# Mutating a minibinder against a DUF6978 family protein

The target is a DUF6978 family protein from Lactobacillus.

Target sequence: MYNLDNLTDSEVKLLISESKHALKDLAFNITLGKFKLDKKLISNNNNIEYRFCAYRGSWAPKYSIHIRFEENNLHLVRLCINGLKHHNHDKTIVSGNHIHIYTTSSGSYEEYAYELSNFPFDKNKDLGAALDDFMCYTHIK

Starting binder: DQEFIYQDFLEEYYKSKGAESAEVRLLRDGSYKVEYEKNGEYYKIILTKKEIDDLMKKYYKELQ

Predicted starting complex, target first:
Amino acid sequence: MYNLDNLTDSEVKLLISESKHALKDLAFNITLGKFKLDKKLISNNNNIEYRFCAYRGSWAPKYSIHIRFEENNLHLVRLCINGLKHHNHDKTIVSGNHIHIYTTSSGSYEEYAYELSNFPFDKNKDLGAALDDFMCYTHIK
Amino acid sequence: DQEFIYQDFLEEYYKSKGAESAEVRLLRDGSYKVEYEKNGEYYKIILTKKEIDDLMKKYYKELQ
């Protein structure tokens, strides 16, 4: 039983790697301009439910992709491309091309941001290609 | 979906106020965090659903 309000880093790693499925077909028609995705996911190994979201507004080429827990809206993983620089609580600064991962290692929930260099994501990919990469990384089928 | 409506509006609103970039995020308690950069400076604000609704009404009235 996971406490979704206080996951350890080991639990976060396990939850990222677990297979997850949507109840509906995940075929995407990526249009030019604005794009919105919001799908419910269920873990194959437990009853944890997620929202799988993507957003691209009027501010091209900025977009984001995330999964968050349905129960508490806390983000497990969020990819940000061409967005704002992020200042972590420990004063580390990352560019507008980064990935947030759930952590409580500082004592409370934080969406700690990392540069993409050690992750299988590429700031130069369009939203459609990034969605495929994100689904691979988080094991969404 | 109301979340996307608020994201679209708040990005448009802060762009109209001169922001170079803006991000909107739904928080655990149902409020929204807006982060934006303007003139090289970073800003953060937390808005409730009611505050966003009021801001939308005011913004669109002023455009008329």

All structures and binding changes here are computed, not measured in the lab.

## The first helix and first strand

The starting binder is the first parent, the design to beat. Its helix residue Glu11 rests against target Tyr55 and Trp59 and forms a salt bridge with Lys62. Binder Ala22, on the first strand, meets target Trp59 and hydrogen-bonds to Lys62 through the backbone. Binder Ala19 and Tyr36 only graze the target. Does the binder attach better after E11I, A19W, A22V and Y36W?

Prediction: No, it attaches far less well. Ile11 keeps only target Tyr55, Val22 slips away from Trp59, and neither new tryptophan gains a hold. Weaker contact around target Trp59 may be responsible, though no mutation is tested alone.

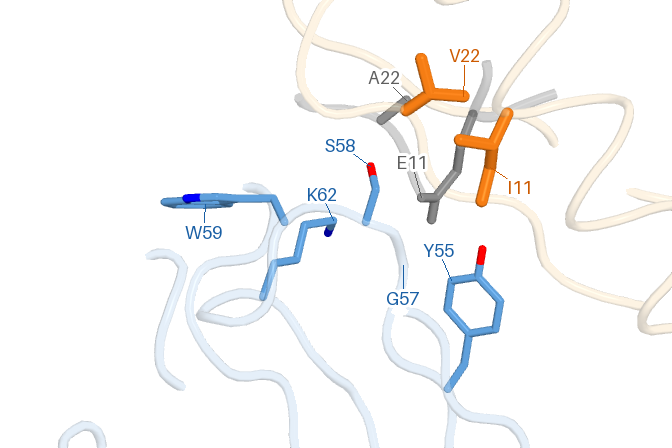
E11I and A22V near target Tyr55, Trp59 and Lys62, with old side chains gray, new ones orange and target residues blue. The close-ups each come from a single predicted structure, whose polar contacts are dashed; only those that persist from model to model count as bonds in the text.

Binder Asp1 sits near the like-charged target Asp38. Binder Glu23 lies against target Lys62 and Leu84, hydrogen-bonding to the latter's backbone, while binder Glu11 and Ala22 both touch target Trp59. Is there a binding penalty from D1K, E11I, A22W and E23V?

Prediction: Yes, a large one. The binder cannot be placed reliably on the target, so there are no new contacts to explain the result.

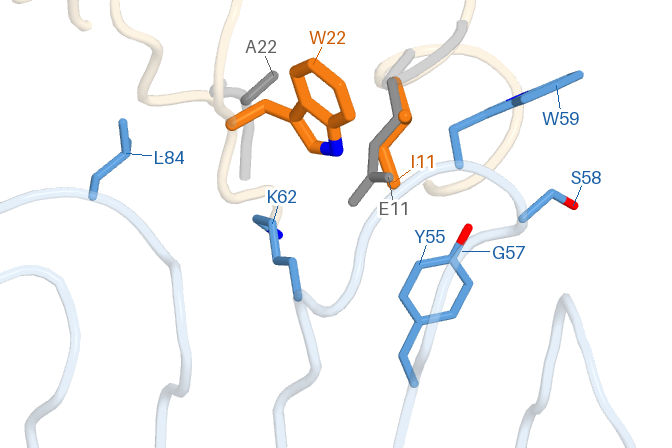
E11I and A22W near target Tyr55, Trp59, Lys62 and Leu84.

Binder Gly30, on the second strand, has no lasting contact with the target. Does G30D disrupt association?

Prediction: No, association is essentially unaffected. Asp30 only brushes target Asn73, probably too peripheral a contact to matter.

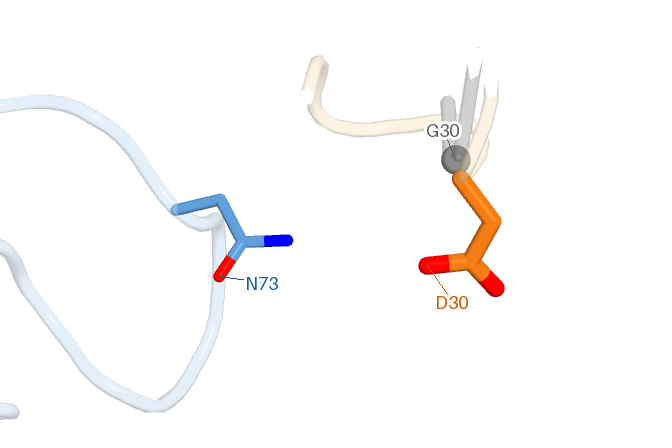
G30D beside target Asn73.

Binder Arg25, on the first strand, hydrogen-bonds to target His75 and pairs with Glu111, despite the positive Arg78 nearby. Binder Asp1 is near target Asp38, and binder Leu26 and Glu35 make glancing contacts. Is the variant with D1W, R25K, L26M and E35Q an improvement on the parent?

Prediction: No, it is a big step backward. Lys25 keeps the salt bridge but loses the hydrogen bond to target His75 and presses against Arg78. Trp1 finds no partner, and Met26 and Gln35 remain marginal. Arginine's flat, charge-spreading group may suit this site better, but the other mutations could share the blame.

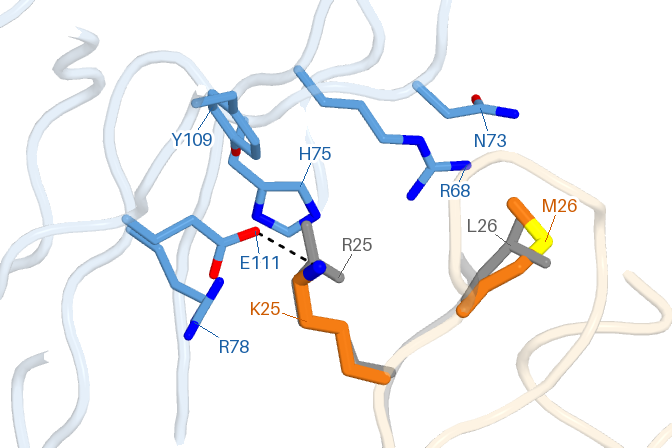
R25K and L26M near target Arg68, Asn73, His75, Arg78 and Glu111.

Binder Phe4, in the helix, lies across target Lys36, Leu37, Asp38 and Tyr55. Binder Asp1 neighbors target Asp38, while binder Ala19 and Leu27 skim the surface. What happens to affinity with D1Q, F4L, A19R and L27Y?

Prediction: Affinity falls sharply. Leu4 reaches only target Lys36, and the other new side chains add little. Gln1 removes a likely repulsion, but this patch plausibly depends more on the breadth of an aromatic ring.

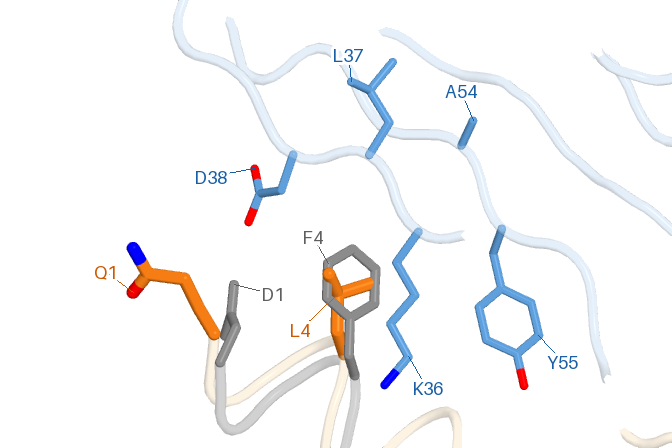
F4L and D1Q near target Lys36, Leu37, Asp38 and Tyr55.

Binder Gln7 rests on target Tyr55, and binder Leu10 makes no steady contact. On the first strand, binder Glu23 meets target Lys62 and Leu84, and binder Leu26 grazes target Arg68 and Asn73. Do Q7M, L10F, E23D and L26I help the binder attach?

Prediction: Yes, it attaches better, and this variant becomes the parent. Met7 stays on target Tyr55, the shorter Asp23 forms a salt bridge with target Arg78, and Ile26 settles against target Asn73. Phe10 remains out of contact. Binder Asp8, Glu11 and Glu37 also gain hydrogen bonds. The new charge pair and closer packing may both help, but their effects cannot be separated here.

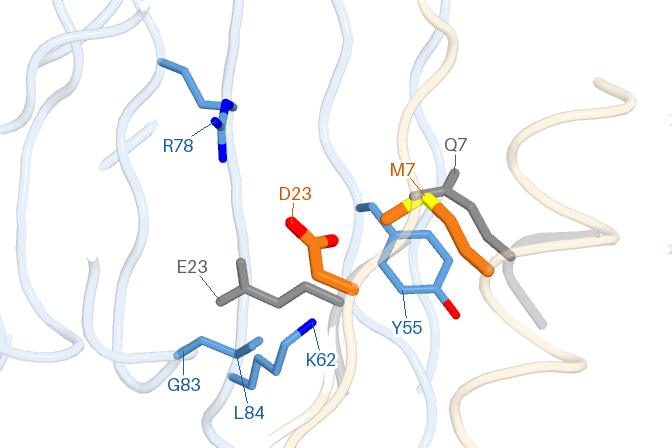
E23D and Q7M near target Tyr55, Lys62, Arg78 and Leu84.

## Around the target's Trp59 loop

Binder Glu11 now hydrogen-bonds to target Tyr55 and Ser58, besides touching Trp59 and pairing with Lys62. Binder Glu20 has a backbone hydrogen bond to target Trp59. Binder Arg25 meets target His75 and Glu111, and binder Tyr42 covers target Leu84 and His87. Do E11N, E20L, R25K and Y42E carry a penalty?

Prediction: Yes, a heavy one. Asn11 hardly reaches target Tyr55, Leu20 loses contact, and Lys25 leaves target His75. Glu42 contacts target Lys85 and His87, but binder Lys15 lets go of target Ser58 and Trp59. A loosened hold on that loop is one likely cause.

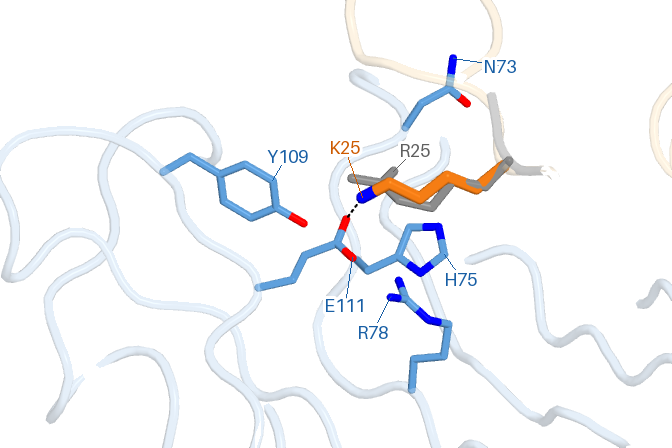
R25K near target His75, Arg78 and Glu111.

Binder Asp8 pairs with target Lys36 and hydrogen-bonds to Tyr55. Binder Glu11 and Glu20 engage the target's Trp59 loop, and binder Arg28 pairs with target Asp5 beside Leu74. Do D8S, E11D, E20D and R28D disrupt association?

Prediction: Yes, severely. Salt bridges disappear at binder positions 8, 11 and 28, although Ser8 finds target Lys34. Asp11 keeps target Tyr55 and Trp59 but misses Ser58, and Asp20 loses the backbone bond. Keeping a negative charge may not be enough when the side chain is shorter.

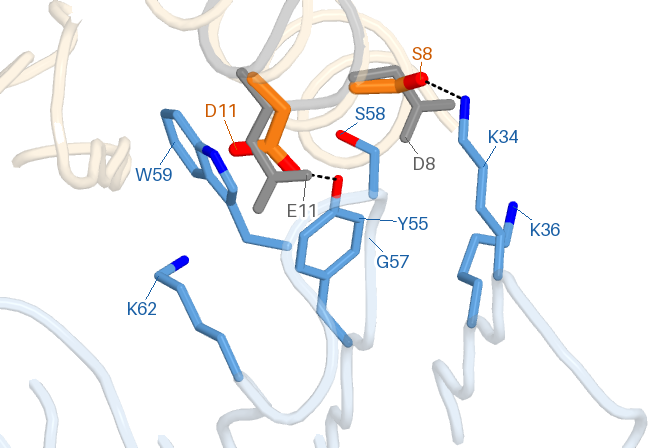
E11D and D8S near target Lys34, Lys36, Tyr55, Ser58, Trp59 and Lys62.

In the parent, Glu11 bonds to target Tyr55 and Ser58, Ala19 grazes target Trp59, Glu20 bonds to that same tryptophan, and Ser21 touches target Leu84. Would E11L, A19G, E20Y and S21F improve on it?

Prediction: No, this variant is far worse. Leu11 cannot make side-chain hydrogen bonds and only skims the target. Tyr20 moves to target Asn82 and Leu84, Phe21 leaves Leu84, and Gly19 is out of contact. Binder Ala22 also loses target Trp59, suggesting that the strand shifts away from the loop.

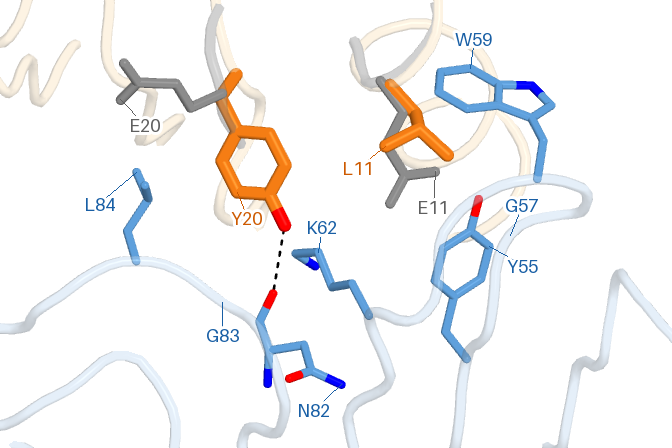
E11L and E20Y near target Tyr55, Trp59, Asn82 and Leu84.

## The strands and their connecting loops

Binder Ile26 sits against target Asn73. How does affinity respond to I26T?

Prediction: Affinity falls. Thr26 makes no lasting contact, binder Glu3 loses its salt bridge with target Arg68, and binder Arg25 packs less closely against target Glu111. Threonine is branched like isoleucine but smaller and polar, so nonpolar bulk probably helps seat this end of the strand.

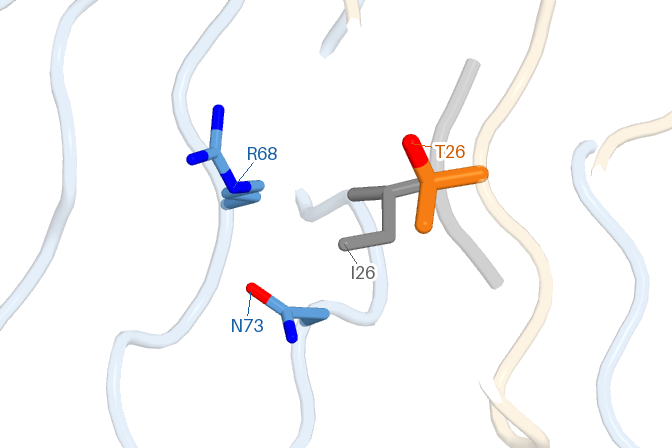
I26T near target Arg68 and Asn73.

Binder Gly40 lies in a loop, clear of the target. Does the binder attach better with G40N?

Prediction: No, about as before. Asn40 is also out of contact, which probably explains the indifference.

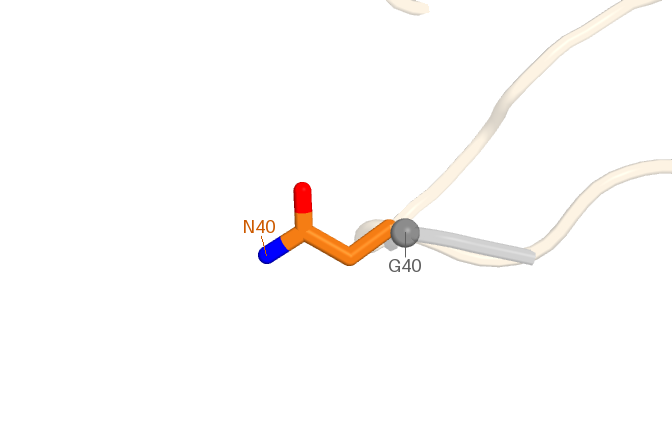
G40N, with no target residue close enough to draw.

Binder Ala22 offers only a methyl group to target Trp59, along with its backbone bond to Lys62. Is there a penalty from A22F?

Prediction: None; it is a bonus, and this variant becomes the parent. Phe22 lies against both target Trp59 and Lys62. Binder Glu11 loses its salt bridge with Lys62 but gains target Gly57, while binder Asp23 reaches target Leu84 and binder Glu3 pairs with target Arg51. The ring likely fills space beside the tryptophan and the lysine's hydrocarbon stem. Valine and tryptophan appeared here in much poorer variants, but alongside other mutations, so size alone is no safe guide.

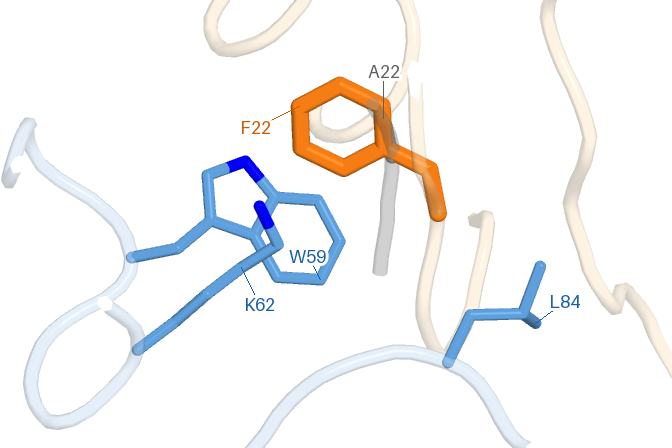
A22F beside target Trp59, Lys62 and Leu84.

## Across the helix and sheet

Binder Met7 touches target Tyr55, and binder Lys15 lies on target Trp59 while bonding to the Ser58 backbone. On the second strand, binder Glu37 meets target Leu84, and binder Glu35 grazes target Leu84 and His86. Do M7F, K15L, E35W and E37M disrupt association?

Prediction: Yes, strongly. Every new side chain packs against the target, with Trp35 covering Leu84 and His86. However, Leu15 cannot bond to target Ser58, and binder Asp8 and Glu11 lose hydrogen bonds to target Tyr55. Added hydrophobic contact apparently fails to repay those polar losses.

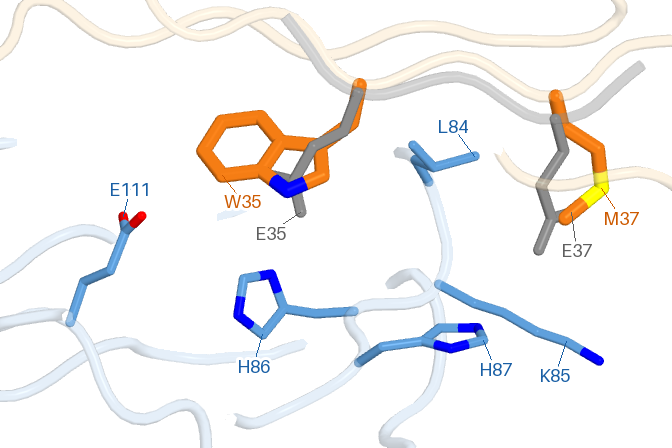
E37M and E35W near target Leu84, Lys85, His86 and His87.

The parent's Glu35 has only that light contact with target Leu84 and His86. Is the E35K variant an improvement?

Prediction: No, it is roughly equal. Lys35 and binder Tyr42 pack against target Leu84 as binder Glu37 withdraws. Neither charge at position 35 forms a salt bridge, which may explain why reversal matters little.

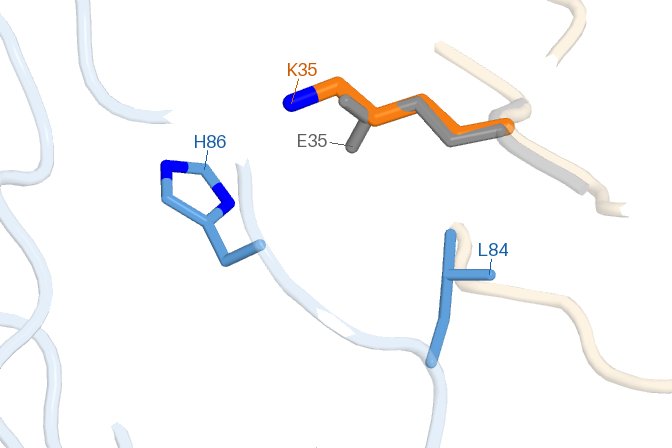
E35K near target Leu84 and His86.

Binder Glu11 bonds to target Tyr55, Ser58 and Trp59. Binder Ala19 grazes target Trp59, binder Phe22 covers target Trp59 and Lys62, and binder Arg25 meets target His75 and Glu111. What happens to affinity with E11G, A19I, F22L and R25D?

Prediction: Affinity drops steeply. Gly11 retains only a trace of contact, Ile19 has none, and Leu22 keeps just a backbone bond to target Lys62. Asp25 abandons target His75 and Glu111 for Arg78, which binder Asp23 releases. Several likely anchors go together, so none can be singled out.

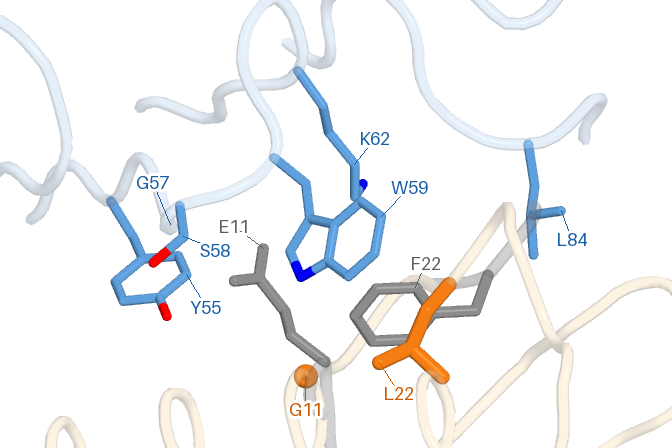
E11G and F22L near target Tyr55, Ser58, Trp59 and Lys62.

Binder Glu3, early in the helix, forms salt bridges with target Arg51 and Arg68. Does the binder attach better after E3L?

Prediction: No, about as before. Leu3 only brushes target His66 and Arg68, while binder Phe4 gains target Cys53. The salt bridges seem dispensable, perhaps because water competes for these charges or the new packing compensates.

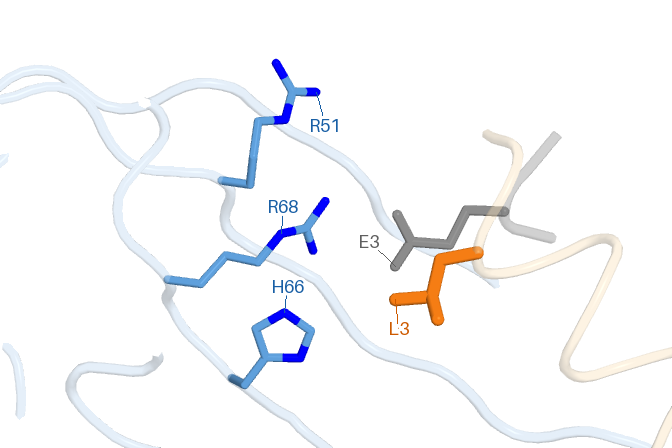
E3L near target Arg51, His66 and Arg68.

## The whole interface

The best design carries Q7M, L10F, A22F, E23D and L26I. It has a confidently modelled interface and is predicted to bind far better than the starting binder.

Final binder: DQEFIYMDFFEEYYKSKGAESFDVRILRDGSYKVEYEKNGEYYKIILTKKEIDDLMKKYYKELQ

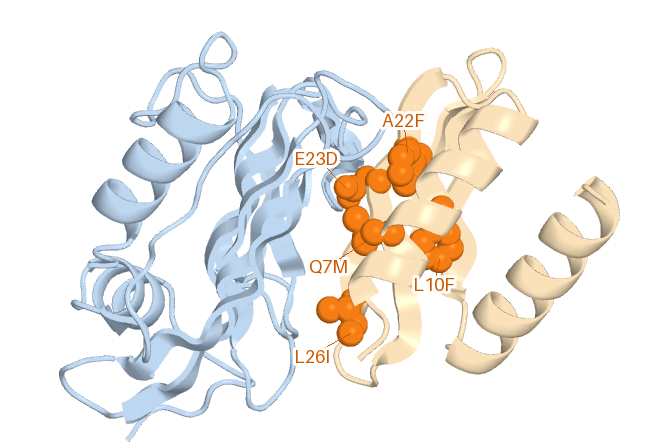
The final complex, with the target pale blue, the binder pale orange and the mutated side chains as orange spheres.

The predictions favor a binder that surrounds target Tyr55 and Trp59 with both packing and hydrogen bonds. On the helix, that means aromatic Phe4, Met7 against Tyr55, Asp8 paired with target Lys36, and Glu11 and Lys15 bonded to the Ser58 loop. On the first strand, they favor Phe22 against target Trp59 and Lys62, acidic Asp23 facing Arg78, Arg25 at His75 and Glu111, and nonpolar Ile26 against Asn73. In the following loop, binder Arg28 pairs with target Asp5. Positions 22 and 26 have support from single mutations, whereas the rest are inferred from combined ones.

The predictions argue against a small polar residue at binder position 26 and, less directly, against shrinking Phe4, replacing Arg25 or trading the helix's hydrogen bonds for hydrophobic bulk. Every variant that replaces Glu11 fares far worse, although each carries other mutations. Binder positions 3, 30, 35 and 40 tolerate the single mutations tried, with no predicted gain.